User: The target is a bacterial RNA polymerase sigma factor of the sigma-70 family: MNKGLDKYLEEIGKAKLLTIDEELELVKAVQQKGTDCDEMKQLEKASARFVVSVANQYKDKGLTLMELVDAGMVGLRRAAMKYDLKTDFKFIAYAVWWIRQAIIQAIEEKK

The starting design is a 65-residue minibinder: NFEEVLKEIEKAIKKIEKLKDDEEMRKEFMKFANKNYDGGTEIDIFFLNLFTKLFDKVVERRKKQ

Where do they meet?

Expert: Binder helix 2 lies against the target's F89, A93, Y94 and W97. Helix 3 reaches the target's F50, S53, Q57, Y58 and R100, and the binder's connecting loop meets target K90. The structures and binding effects here are plausible, but all are computed rather than measured.

User: Do R26K, M30I and I45F together improve affinity over the starting baseline?

Expert: Yes, predicted affinity is better, and this variant becomes the baseline. Binder positions 26 and 30 keep their aromatic partners: target W97 for both, plus F89 and Y94 for 30. On helix 3, I45 only grazes target S53, whereas the larger F45 rests against target R49 and S53. That added coverage may help, though no mutation is isolated.

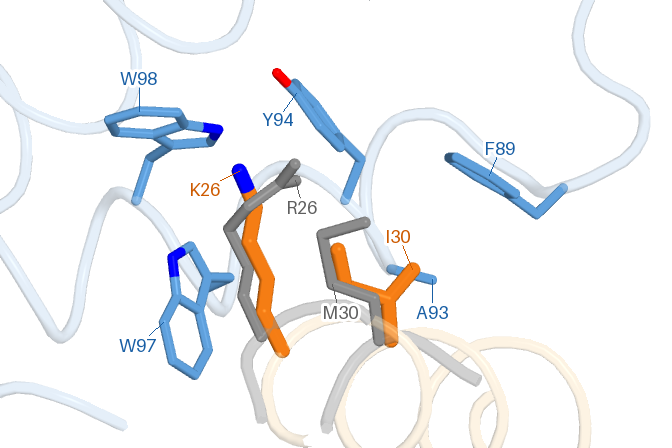
M30I and R26K near target F89, Y94 and W97, with old side chains gray, new ones orange and target residues blue. Each close-up shows one of several predicted models, with close polar atoms joined by dashes; the text counts only contacts that most of the models share.

User: Up, down or flat: how does N49R affect binding?

Expert: Flat, as modelled. Binder N49 hydrogen-bonds to target S53 and Q57. Arginine loses the S53 bond but still lies against Q57, with a backbone hydrogen bond there, apparently an even trade.

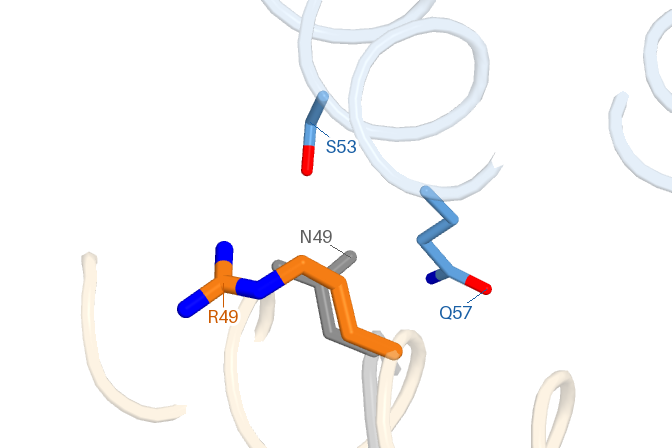
N49R beside target S53 and Q57.

User: Does the variant with K26R, N34R and K53G outperform the baseline?

Expert: No, it is predicted to do far worse, with no reliable docking. K26R merely restores the starting residue. N34R removes a binder asparagine that fits against target F89 and A93 and hydrogen-bonds to the K90 backbone, while glycine at 53 could weaken helix 3. Either might be responsible.

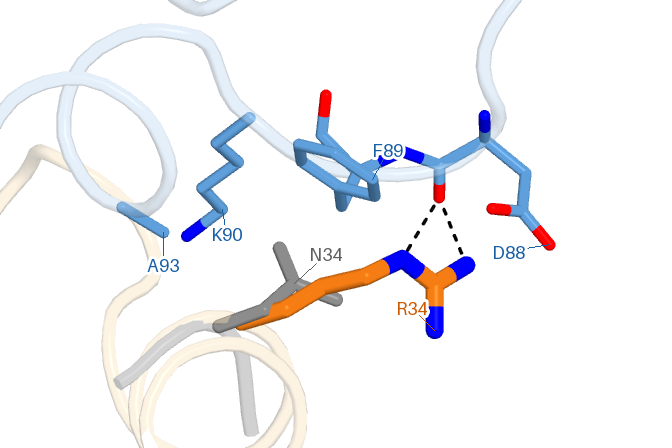
N34R near target F89, K90 and A93.

User: Would skipping the N34M and N49H pair mean missing a better binder?

Expert: No, computed binding declines sharply, and the binder's placement is uncertain. Methionine cannot reproduce the side-chain hydrogen bond from binder N34 to target K90. Histidine may also disturb the bonds to target S53 and Q57, so the blame cannot be assigned.

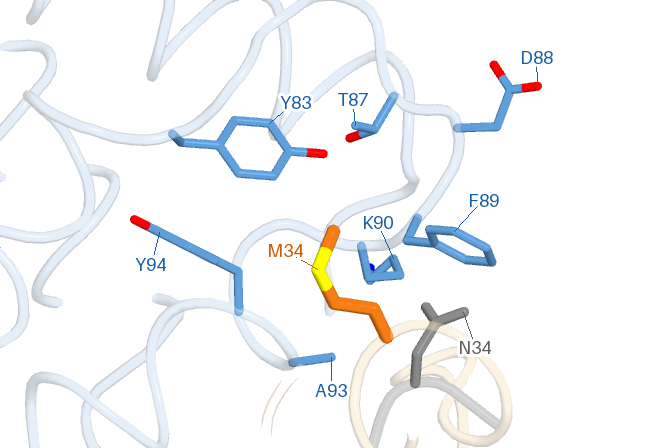
N34M among target F89, K90, A93 and Y94.

User: What happens with I30L and T52W?

Expert: Predicted binding decreases greatly, and no convincing complex emerges. In the baseline, binder I30 nestles against target F89, Y94 and W97, and T52 touches target Q57. Leucine branches differently and tryptophan is much bulkier, so either could spoil the fit.

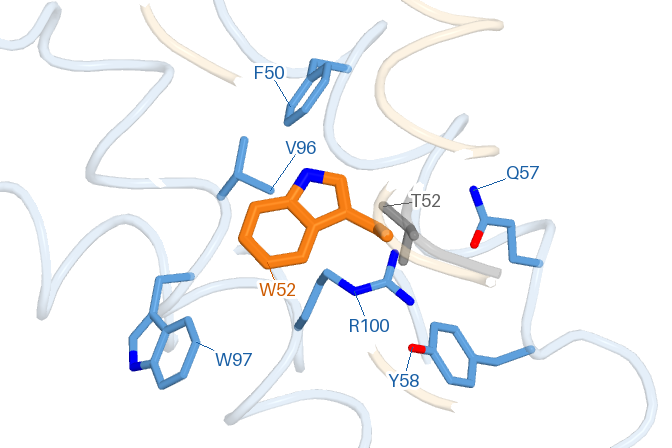
T52W near target Q57, Y58 and R100.

User: Does the D38Y variant bind less or more avidly than the baseline?

Expert: About equally, by prediction. The binder's loop aspartate forms a salt bridge with target K90, which tyrosine only brushes. That charge pair seems dispensable.

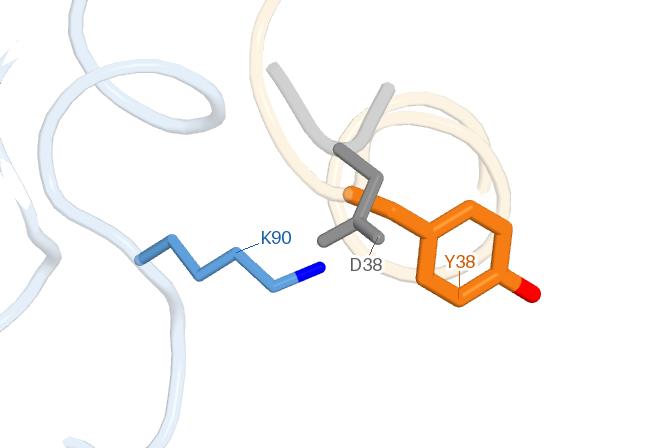
D38Y beside target K90.

User: Does K26H give better affinity?

Expert: No, expected affinity is poorer, and the binding arrangement becomes doubtful. Binder K26 lies against the ring of target W97. A shorter, stiffer histidine may be unable to follow that surface.

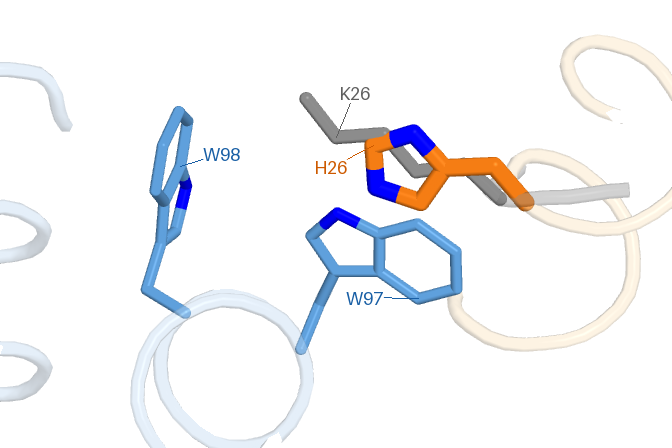
K26H near target W97 and W98.

User: And K26M: up, down or flat?

Expert: Flat in the prediction. Methionine keeps the contact with target W97, suggesting that a long, flexible chain matters more than charge. Elsewhere, binder E42 gains a salt bridge with target R49, while binder L48 loses contact with target V96.

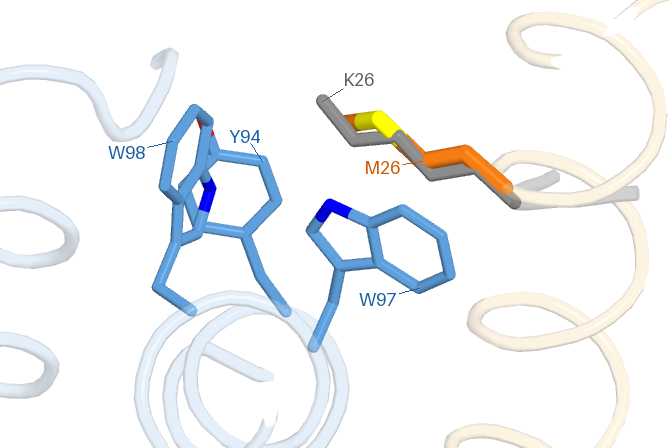
K26M near target Y94, W97 and W98.

User: Is it true that K26M combined with N49R beats the baseline?

Expert: No, modelled performance is on par. Binder M26 still covers target W97, and the new arginine leans on target Q57 without the asparagine's hydrogen bonds. Binder E42 again pairs with target R49, to no net benefit.

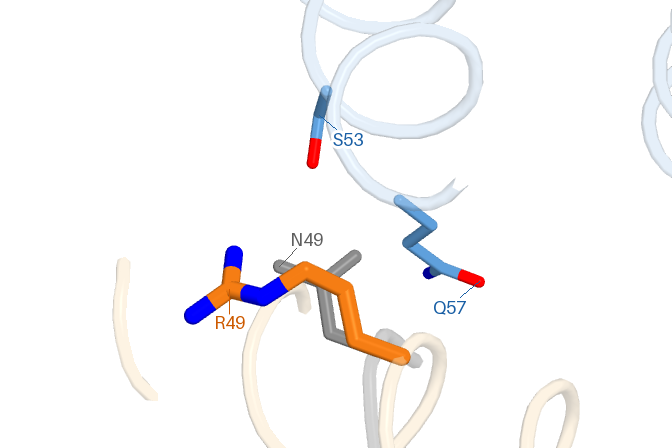
N49R with target S53 and Q57.

User: Would I miss a better binder by leaving out T52V?

Expert: No, it is expected to bind about the same. Valine resembles threonine in shape and touches the same target residue, Q57, so the hydroxyl seems unnecessary. The binder gains the E42 salt bridge and a backbone hydrogen bond from N49 to target Q57, but its L48 leaves target V96.

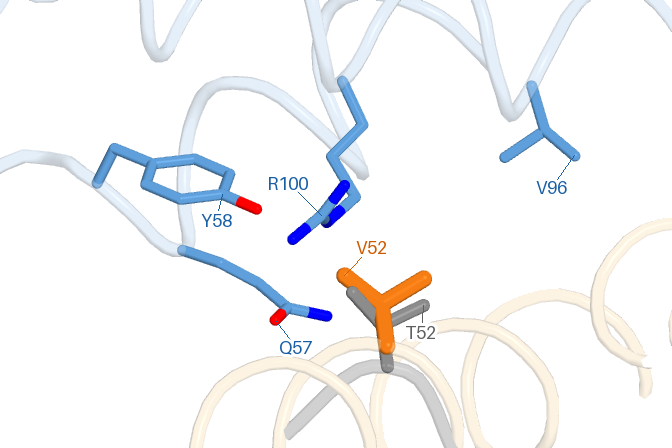
T52V near target Q57, Y58 and V96.

User: Suppose K26W and F29I go in together. What happens?

Expert: Computed binding falls steeply, leaving no trustworthy arrangement. Binder F29 spans target V96, W97 and R100, a reach isoleucine probably lacks. Tryptophan at 26 could also crowd target W97, and the two effects cannot be separated.

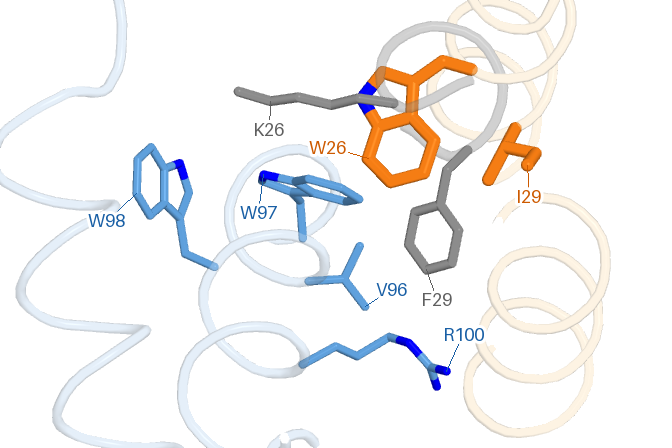
F29I and K26W around target V96, W97 and R100.

User: Is binding weaker or stronger with N34H, G39A, F45N and D56P?

Expert: Much weaker, the prediction says, with no dependable placement. Binder G39 hardly meets target L17, but the others hold substantial contacts: N34 with the target's K90 backbone, F45 with its R49 and S53, and D56 with its Y58 and R100. Proline may also distort helix 3. No single cause stands out.

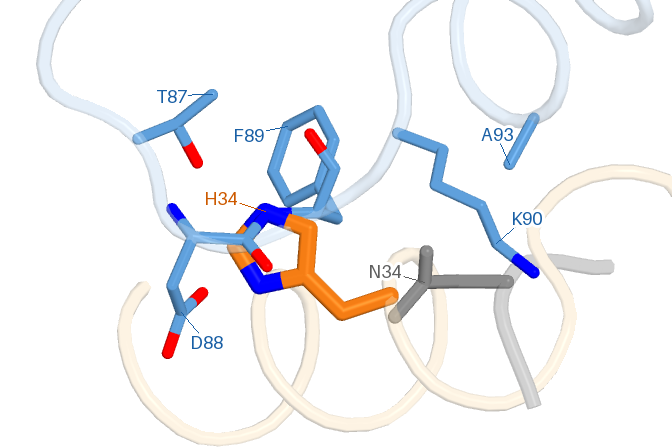
N34H near target F89, K90 and A93, with the variant laid onto the earlier design's pose.

User: Does T52I improve on the baseline's affinity?

Expert: Yes, predicted affinity is far better, and this is the new baseline. Binder T52 touches polar target Q57, whereas isoleucine reaches hydrophobic target V54. Since valine makes no difference, isoleucine's extra carbon probably supplies the reach needed to bury that surface.

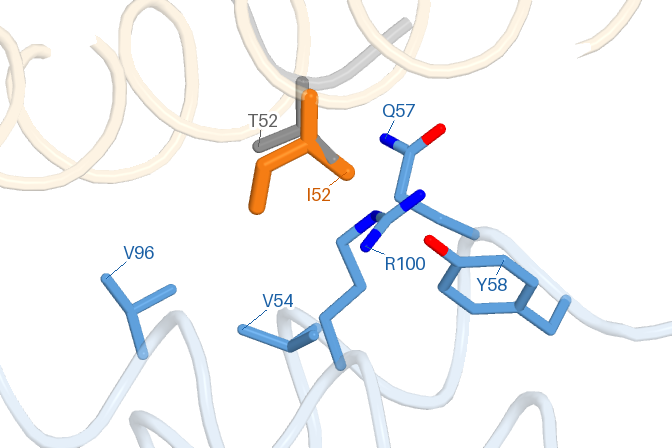
T52I near target V54, Q57 and Y58.

User: Which way does binding move with K27Y, A33V, D38S and E42D?

Expert: Up, as computed, so all four carry forward. Binder K27 has no lasting partner, but tyrosine settles against target F89, as does binder K31 now. V33 keeps alanine's contact with target A93. S38 and D42 give up salt bridges to target K90 and R49. Added nonpolar burial may outweigh those losses, though individual contributions are unknown.

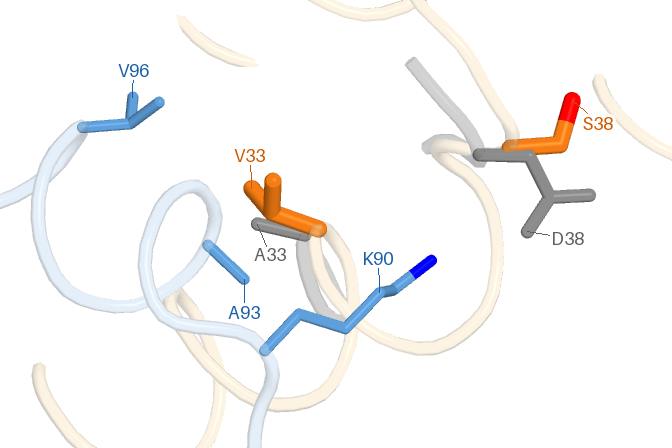
A33V and D38S near target K90, A93 and V96.

User: Does the I30E and N34E variant outperform that baseline?

Expert: No, it is predicted to underperform badly. Binder E30 retains target F89 and Y94 but loses A93 and W97. Binder E34 still bonds to the target's K90 backbone, but loses A93 and the second hydrogen bond. Placing two negative charges against this largely nonpolar patch is probably costly.

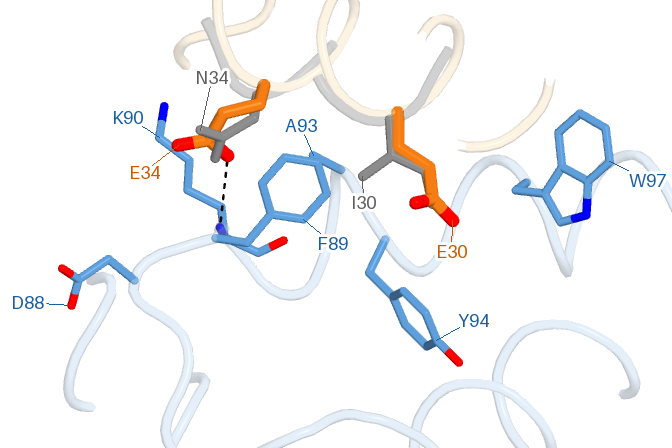
N34E and I30E among target F89, K90, A93 and W97.

User: Would dropping the I30L and D56E pair cost me a better binder?

Expert: No, modelled binding declines severely. Binder E56 preserves the hydrogen bond to target Y58 and the salt bridge to R100, and adds packing against both. Binder L30, however, loses target A93 and W97, and binder K31 leaves target F89. That points toward the leucine without proving it.

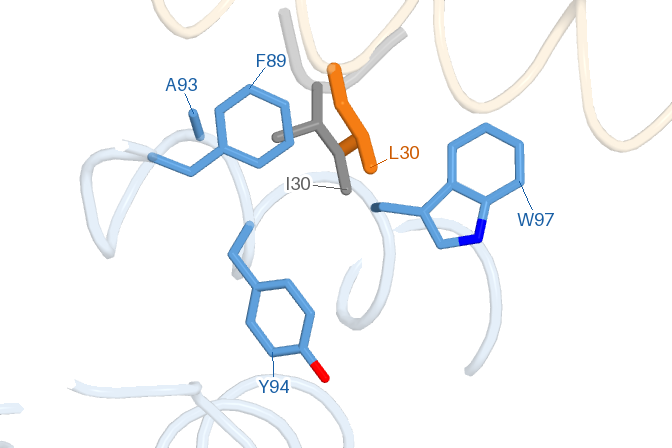
I30L near target F89, A93, Y94 and W97.

User: What happens on introducing F29V, I30L, Y37F and N49D?

Expert: Expected binding decreases. Binder V29 keeps target W97 but loses V96 and R100, and L30 again misses W97. Binder F37 loses target I92, while D49 trades the hydrogen bond to target S53 for a backbone one at Q57. Thinner packing is a plausible cause, with no one mutation singled out.

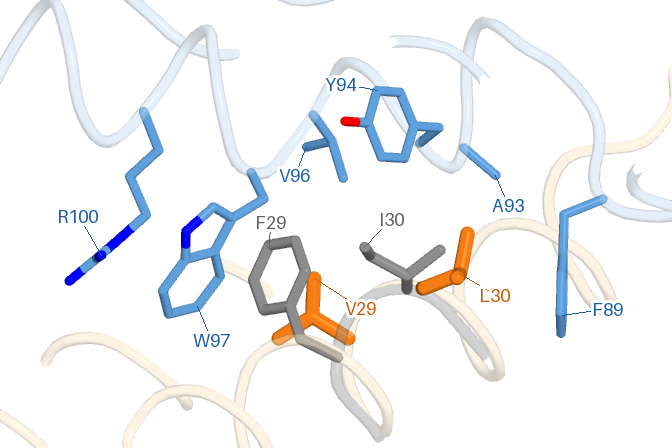
I30L and F29V near target F89, V96, W97 and R100.

User: Is the variant with K26Y, N34Q, L48Y and F55Y less or more avid?

Expert: Far less avid by prediction, and its position on the target is unresolved. Glutamine lengthens the binder side chain that bonds to target K90. The tyrosines add bulk at 26 and 48, near target W97 and V96, and a hydroxyl where binder F55 meets target W97 and R100. Any could interfere.

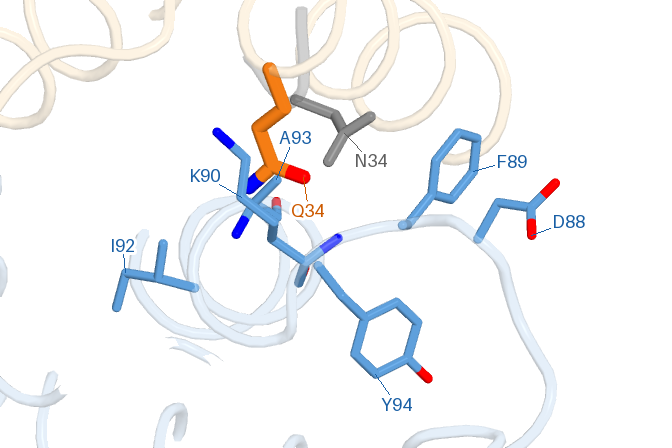
N34Q near target F89, K90 and A93, with the variant laid onto the earlier design's pose.

User: Do Y37I and N49R give better affinity than the baseline?

Expert: Yes, computed affinity is better, and both are kept. Binder I37 only skims target F50 and K90, giving up tyrosine's packing on F50 and I92 and its backbone bond to K90. The binder's new arginine keeps the hydrogen bond to target S53 and lies along S53 and Q57, while binder I52 gains target Y58. N49R alone is neutral on an earlier baseline, so the contacts leave the source of the gain unclear.

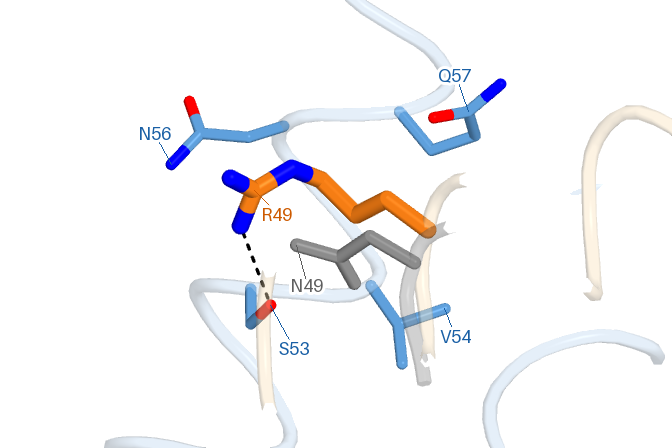
N49R near target S53, V54 and Q57.

User: Which design is best overall?

Expert: That last variant, predicted to bind far better than the start, with a confidently modelled interface: NFEEVLKEIEKAIKKIEKLKDDEEMKYEFIKFVNKNISGGTDIDFFFLRLFIKLFDKVVERRKKQ

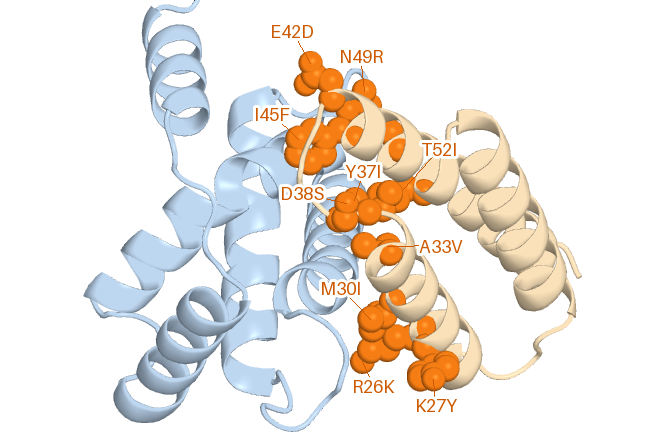
The final complex, with the target pale blue, the binder pale orange and side chains that differ from the start as orange spheres.

User: What does this target want from a binder?

Expert: The predictions favor nonpolar coverage of the target's F89, A93, V96 and W97 by binder Y27, F29, I30, V33 and F55, with a long, flexible lysine or methionine at 26. The clearest single gain comes from binder I52 reaching target V54. Binder F45 adds cover over target R49, F50 and S53.

Among polar contacts, they favor keeping binder N34 on the target's K90 backbone and D56 between target Y58 and R100. Every variant replacing either fares far worse, though always alongside other mutations. Binder position 49 accepts asparagine or arginine, and the salt bridge from 38 appears optional.

Histidine at binder position 26 is disfavored. On the weaker evidence of combined mutations, so are larger rings at 26, smaller residues at 29, leucine or glutamate at 30, and tryptophan at 52.